The starting design was a nanobody modelled against a bacterial GntR-family transcriptional regulator. Every binding outcome here was inferred from computed structures, with nothing measured experimentally.

Target: MENFSIDERSGVPIWVQLRNRLVYLIQTGRYQPGDQLPTVHEMAVNLNINYNTVNKVYRSMETSGLIMSKRGRGTFVAENPAFDDEDSLESTIDAMMGDFIRQCEELGMTREEIAGRLQDKISRMG

Starting nanobody: DVQLQESGGGLVQAGGSLRLSCAASGSGYVHMTQGWWRQAPGKEREFVARINGAMSRGLADSVKGRFTISIDSAENTLALQMNRLKPEDTAVYYCFADWIVYYWGQGTQVTVSS

Predicted structure:
Amino acid sequence: MENFSIDERSGVPIWVQLRNRLVYLIQTGRYQPGDQLPTVHEMAVNLNINYNTVNKVYRSMETSGLIMSKRGRGTFVAENPAFDDEDSLESTIDAMMGDFIRQCEELGMTREEIAGRLQDKISRMG
Amino acid sequence: DVQLQESGGGLVQAGGSLRLSCAASGSGYVHMTQGWWRQAPGKEREFVARINGAMSRGLADSVKGRFTISIDSAENTLALQMNRLKPEDTAVYYCFADWIVYYWGQGTQVTVSS
């Protein structure tokens, strides 16, 4: 069986890695409608990642209609998980791009510099 | 890390019953799916049954009506009650646990003689 771990050395933010994993598990039927997910606390402790990172993922997936919270009961896979692949993918890309831009700005880059560097990088990748 | 230990396998005549158990031990608690796969000689492994909480259960079509999956709340162990066994049910039965990481047991042999 496959194994999963967070790769902190990759260029992919931890929240994207976790979200992608959970979406994959729902899409492939390892989590089925009505299944209970780990709590935010259980997930954070057992993966050794920040609580707020897990919470961000759960809120994002709830907004997308993939999971839902039941007060006092926990968090569950939605009965009819809404996989709008284009809208979900577009929203994830927007969030990743926003995170990337903010991180570059924290290192002192202007938005014009970020755009230029990205264009150069894309051109060199072929 | 979760460790899984199966028990209850053995030899039984067709029409008989067996009850498999799976005990989990290891690191901290996490809500997860638990269940059973089986693999007959020379065949691909086959899903048998799963359970997630009190309200979410699934069984393979080939065992519906004959097998029941449950969690024994007193002993906190996964169980598979197998009734009206057929020679086709002969296989190694593996329990599994799945949340974001997947765990397997070592397997227990079930042999159903005709």

Residues are numbered sequentially along each chain, not by an antibody scheme. The nanobody's CDR1 lay against target Gln36, Pro38 and Glu42, and CDR2 met a target loop at Gln32, Asp35 and Gln36. CDR3 reached target Arg30 and a largely hydrophobic patch that included Phe4, Met43 and Leu47. Each variant was made from the best design so far, the incumbent, and compared with it.

## Variant 1: Asn52Gln + Tyr102Trp

In CDR2, Asn52 packed against target Asp35 and hydrogen-bonded to the backbone of target Gln36, while Tyr102 in CDR3 only grazed target Met1, Glu2 and Arg30. Predicted affinity was far lower with both swaps, and no reliable pose emerged. The longer glutamine may have overshot the backbone partner, but the tryptophan's bulk could also have been responsible.

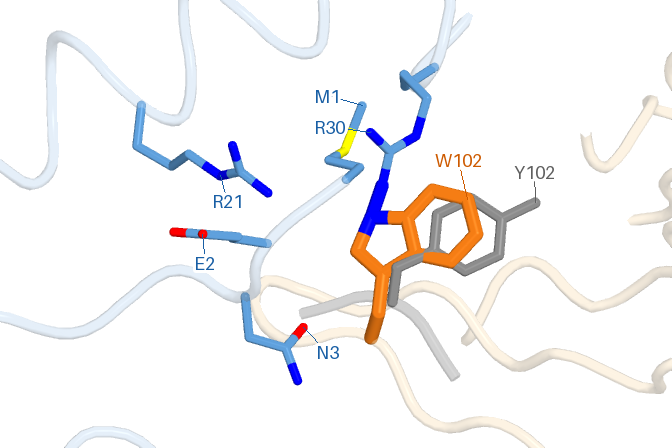
Tyr102Trp is shown with the old side chain in gray, the new one in orange, and target residues including Met1, Glu2 and Arg30 in blue. Dashes in these pictures mark polar contacts in a single prediction; the discussion ignores those that don't recur across predictions.

## Variant 2: His31Trp

His31 in CDR1 packed against and hydrogen-bonded to target Gln36 and Glu42, and its backbone also bonded to Glu42. The variant was a poorer predicted binder. Tryptophan kept no consistent target contact, although binder Met32 now packed on target Tyr31. The larger ring probably could not fit where histidine had made its polar contacts.

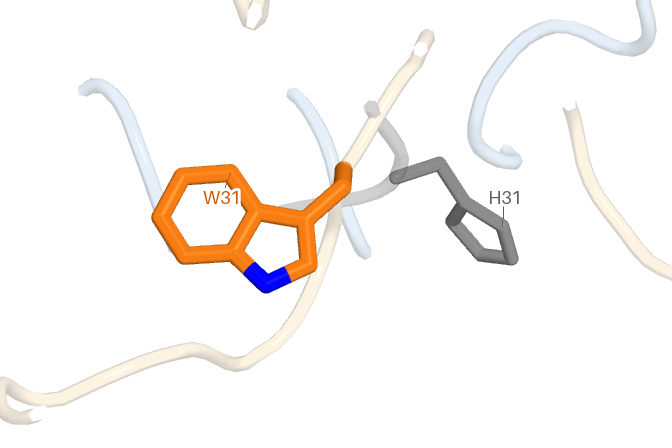
His31Trp is shown with the old binder laid onto the new pose, with no target residue close enough to draw.

## Variant 3: Thr33Leu

Thr33 in CDR1 lay at the fringe of target Arg30 and Asp35. Leucine was expected to hurt binding badly, and the complex could not be placed with confidence. Such light contacts do not explain the loss, though a larger, nonpolar side chain may have crowded this charged region.

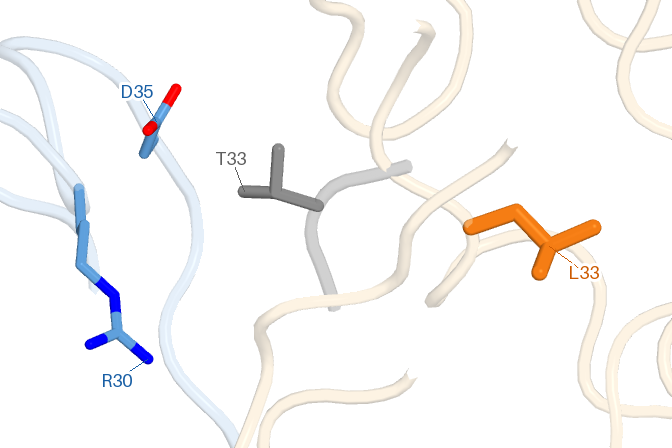
Thr33Leu is laid onto the earlier pose beside target Arg30 and Asp35.

## Variant 4: Arg50Asn + Met55Tyr

Arg50 in CDR2 formed a salt bridge with target Asp35 and both packed on and hydrogen-bonded to target Gln32. Met55, in the same loop, brushed target Arg73. This variant was predicted to bind far more weakly and had no dependable pose. Asparagine lacks arginine's charge and reach, a plausible cause, but the two swaps were not separated.

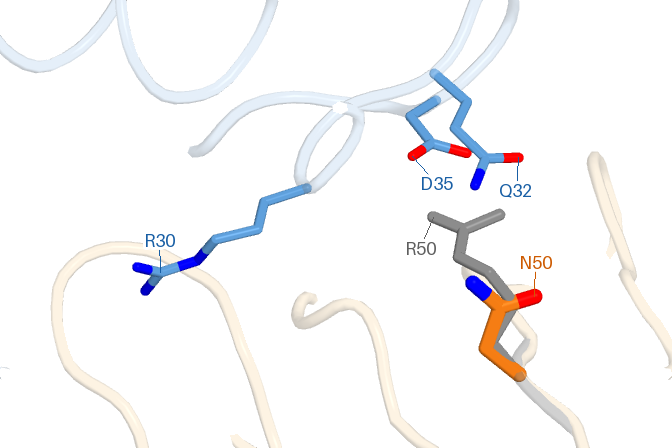
Arg50Asn is laid onto the earlier pose near target Arg30, Gln32 and Asp35.

## Variant 5: Trp99Arg + Tyr102Gln

Trp99 in CDR3 packed against target Pro38, Met43, Asn46 and Leu47, with a backbone hydrogen bond to target Tyr31. Tyr102 sat at the interface edge. Together the swaps were predicted to diminish binding sharply, leaving the docking uncertain. Trading a broad aromatic ring for a charge on a mostly nonpolar surface was the likelier cause, although glutamine may have contributed.

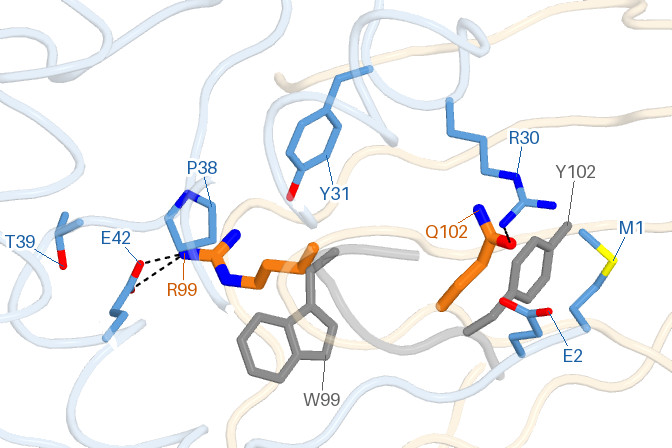
Trp99Arg + Tyr102Gln is shown with target residues including Glu2, Arg30, Tyr31 and Pro38.

## Variant 6: Tyr29His

Tyr29 in CDR1 rested against target Glu42. Predicted affinity was essentially unchanged, so the starting design remained the incumbent. Histidine only skimmed Glu42, and the binder's framework Trp104 lost its packing on target Met1. Neither contact appeared to contribute much.

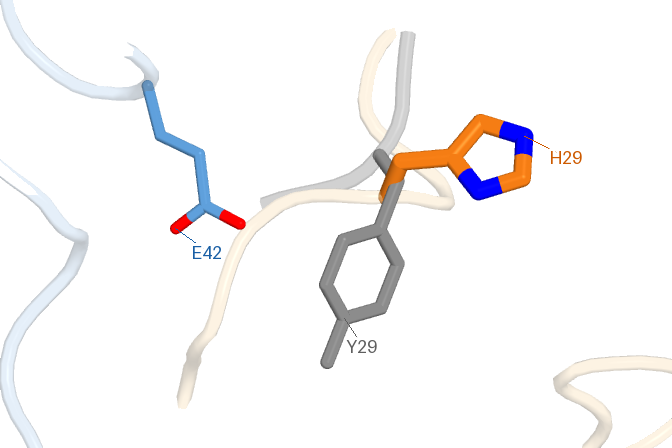
Tyr29His is shown beside target Glu42.

## Variant 7: Ile100Lys + Tyr102Lys

Ile100 in CDR3 packed against target Phe4, Arg21, Met43 and Leu47, and its backbone hydrogen-bonded to Arg21. Tyr102 was again the peripheral partner. The double lysine variant was a much poorer predicted binder, with no trustworthy pose. A positive charge at position 100 would face hydrophobic residues and a like-charged arginine, which probably mattered, though neither lysine was tested alone.

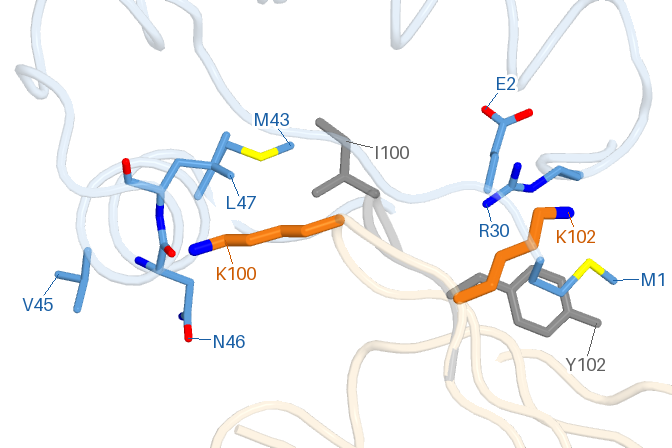
Ile100Lys + Tyr102Lys is laid onto the earlier pose near target residues including Glu2, Arg30, Met43 and Leu47.

## Variant 8: Ser56Arg

Ser56 in CDR2 hydrogen-bonded to target Asp35. Arginine was predicted to weaken binding greatly, and no convincing complex formed in the model. Although its charge complements aspartate, it was probably too long to replace serine's short-range bond, and binder Arg50 already paired with that carboxylate.

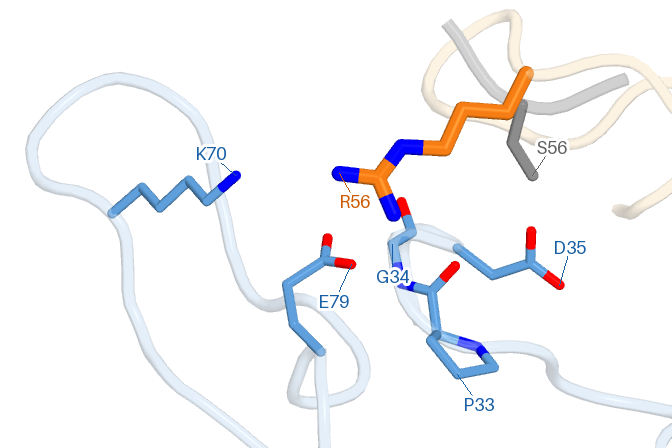
Ser56Arg is laid onto the earlier pose near target residues including Asp35, Lys70 and Glu79.

## Variant 9: Tyr102Arg

Tyr102, with its faint contacts to target Met1, Glu2 and Arg30, was now changed alone. The variant was predicted to bind more tightly and became the incumbent. Arg102 packed on target Arg30 despite their like charges. CDR1 contacts also shifted: the Tyr29 backbone bonded to target Asn46 and Val30 packed on it, while His31 lost its side-chain hydrogen bonds to target Gln36 and Glu42 and its packing on Glu42.

Arginines can stack, particularly with a carboxylate such as binder Asp98 nearby, but the contacts did not clearly explain the gain. The result did show that Tyr102 was dispensable, shifting suspicion toward the partner swaps in the earlier pairs.

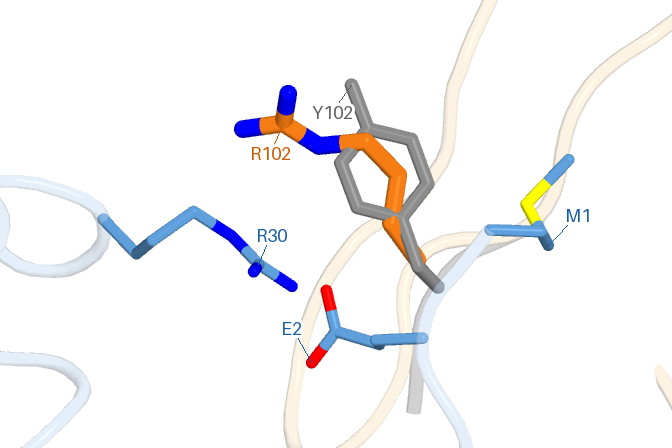
Tyr102Arg is shown with target Met1, Glu2 and Arg30.

## Variant 10: Tyr29Asn

In the new incumbent, Tyr29 packed on target Glu42 and made a backbone hydrogen bond to target Asn46. Asparagine was predicted to boost binding and was carried forward with Arg102. It made only glancing contact with those target residues, so direct interactions did not account for the gain. As with histidine, the tyrosine ring proved unnecessary, and asparagine may have better suited the loop's shape.

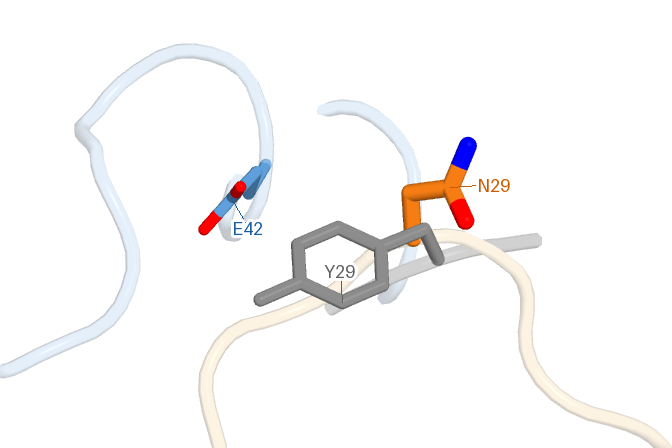
Tyr29Asn is shown next to target Glu42.

## Variant 11: Arg50Gly

Arg50 still held target Gln32 and Asp35 through its hydrogen bond, packing and salt bridge. With glycine, predicted affinity was much lower, and the model found no secure pose. This single swap supported the reading of Arg50Asn + Met55Tyr: the position appeared to need a long, positive side chain, though glycine may also have loosened the backbone.

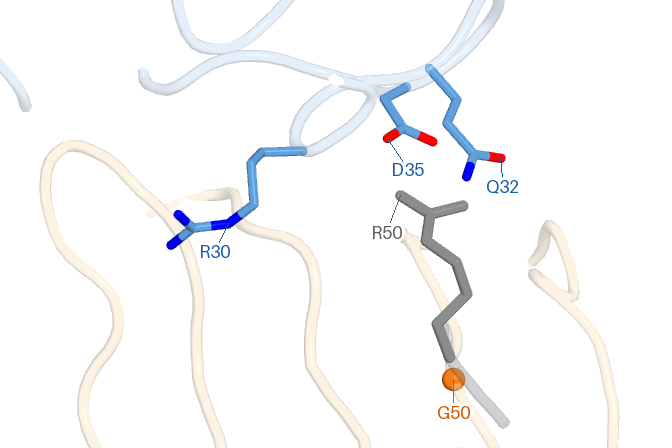
Arg50Gly is shown with target Arg30, Gln32 and Asp35.

## Variant 12: Val101Met

Val101 in CDR3 packed on target Phe4. Methionine was expected neither to help nor to hurt, and it was not kept. It lightly touched target Glu2, Phe4, Arg21 and Arg30 without settling against any of them, suggesting that extra hydrophobic length offered little here.

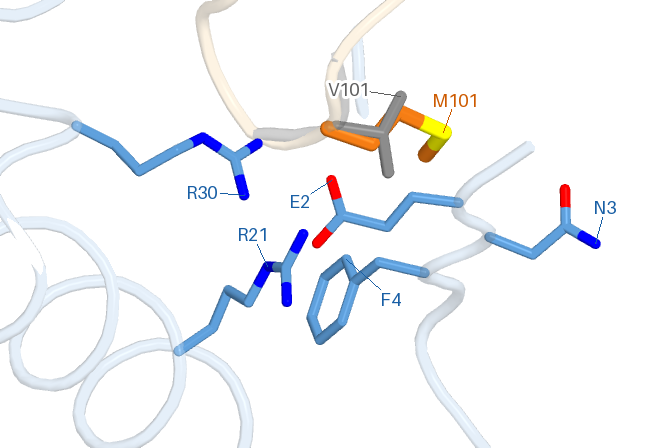
Val101Met is shown with target Glu2, Asn3, Phe4, Arg21 and Arg30.

## Variant 13: Asp98Ala

Asp98 in CDR3 formed a salt bridge with target Arg30. The alanine variant was a far poorer predicted binder and lacked a reliable pose. Removing the carboxylate eliminated that charge pair and may have left binder Arg102 and target Arg30 close together with less to offset their repulsion.

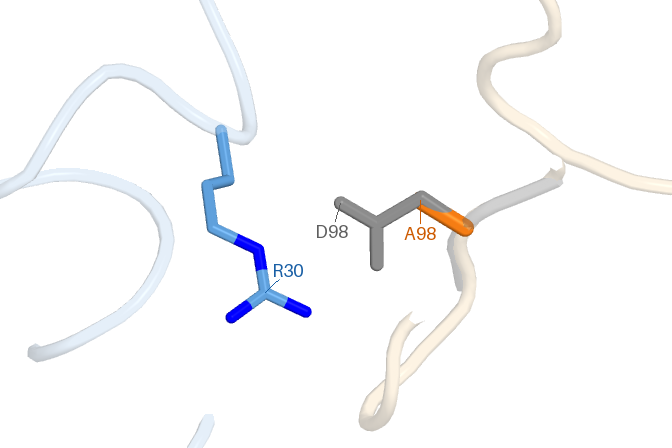
Asp98Ala is laid onto the earlier pose beside target Arg30.

## Variant 14: Val30Met

Binder Val30 in CDR1 packed on target Pro38 and Glu42. Predicted affinity stayed about level, and valine was retained. Methionine kept both contacts and reached target Asn46, while binder His31 regained packing on Glu42. The site seemed to accept either hydrophobic residue, with no evident reward for the added contact.

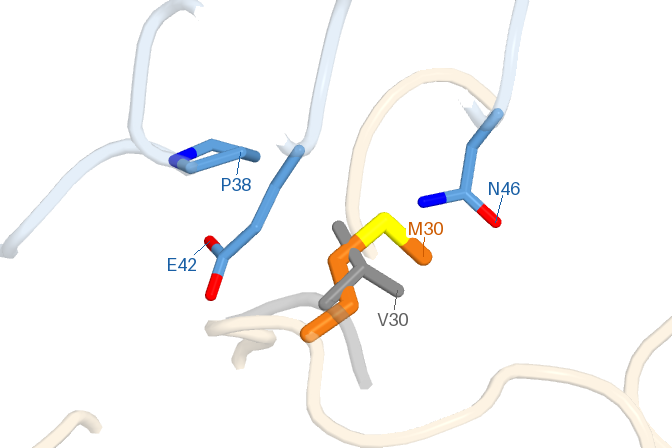
Val30Met is shown against target Pro38, Glu42 and Asn46.

## Variant 15: His31Tyr

In the incumbent, His31 packed on target Gln36 and again showed hydrogen bonds to Gln36 and Glu42, including the backbone bond to Glu42. Tyrosine was predicted to diminish binding severely. Like tryptophan, it held no stable contact with the target. Both results suggested that histidine's compact, polar ring fitted where larger aromatics could not.

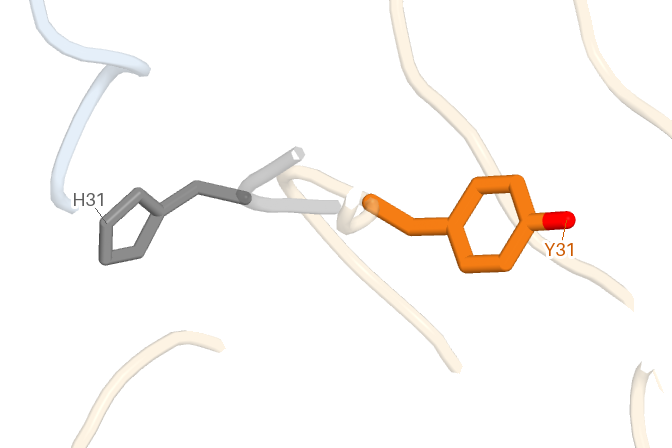
His31Tyr is shown with the old binder laid onto the new pose, with no target residue near enough to appear.

## Variant 16: Ser56Glu + Ile100Arg

Ser56 hydrogen-bonded to target Asp35, and Ile100 nestled among target Phe4, Arg21, Leu22 and Met43 with its backbone bonded to Arg21. The pair was expected to hurt binding greatly and gave no credible pose. Either swap could have sufficed, since glutamate would face the like charge of Asp35 and arginine would bring charge into the hydrophobic patch.

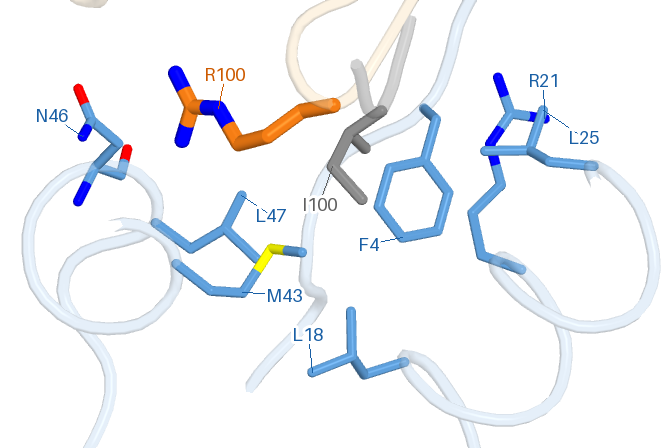
Ile100Arg is laid onto the earlier pose among target residues including Phe4, Arg21, Met43 and Leu47.

## Variant 17: Asp98Glu + Val101Thr

Asp98 supplied the salt bridge to target Arg30, and Val101 rested on target Phe4. Predicted affinity was higher, and both swaps were kept. Glu98 preserved the salt bridge and added packing on Arg30, despite approaching the like-charged target Glu2. Thr101, similar in shape to valine, hydrogen-bonded to the backbone of target Phe4. The longer acid and the new hydroxyl were both plausible contributors, but neither was tested alone.

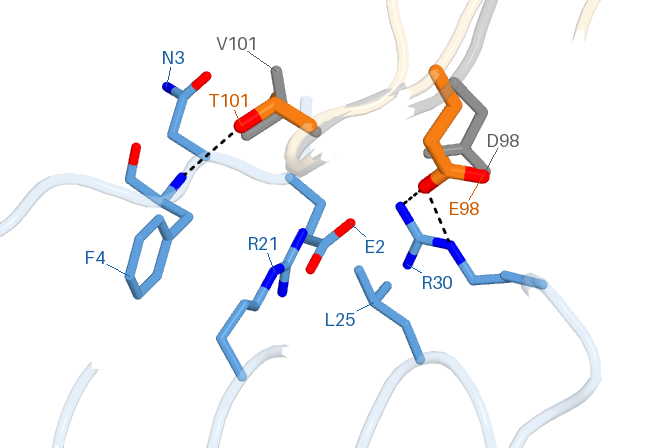
Asp98Glu + Val101Thr is shown with target residues including Glu2, Phe4 and Arg30.

## The best design and the target's preferences

The best design carried Tyr29Asn + Asp98Glu + Val101Thr + Tyr102Arg. It had a confidently modelled interface and was a far better predicted binder than the starting nanobody.

Final nanobody: DVQLQESGGGLVQAGGSLRLSCAASGSGNVHMTQGWWRQAPGKEREFVARINGAMSRGLADSVKGRFTISIDSAENTLALQMNRLKPEDTAVYYCFAEWITRYWGQGTQVTVSS

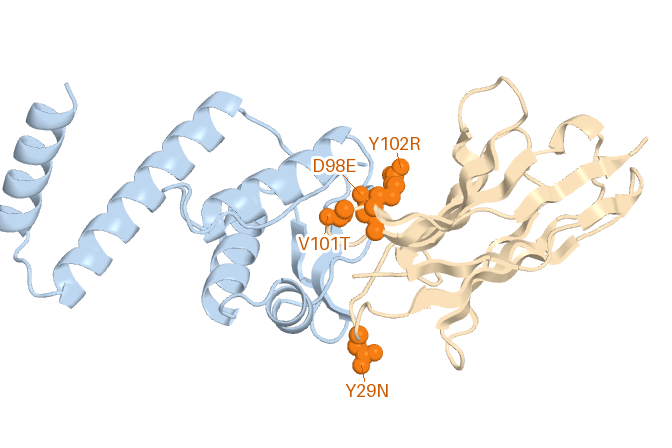
The final complex is shown with the target in pale blue, the binder in pale orange and the side chains that differ from the start as orange spheres.

The predictions favored complementary charges at the center of the interface: arginine at binder position 50 for target Asp35 and Gln32, and an acid at 98 for target Arg30. They favored compact polar residues around target Asp35, Gln36 and Glu42, namely binder His31, Ser56 and probably Asn52. Binder Trp99 and Ile100 covered the hydrophobic patch around target Phe4, Leu22, Met43 and Leu47, although both were changed only in paired swaps.

The edges allowed more freedom. Asparagine at binder position 29 and arginine at 102 each raised predicted affinity, as did threonine at 101 together with glutamate at 98, while position 30 accepted valine or methionine. The predictions argued against removing either salt bridge, placing bulkier residues at 31, 33 or 56, and, less directly, putting positive charge at 99 or 100.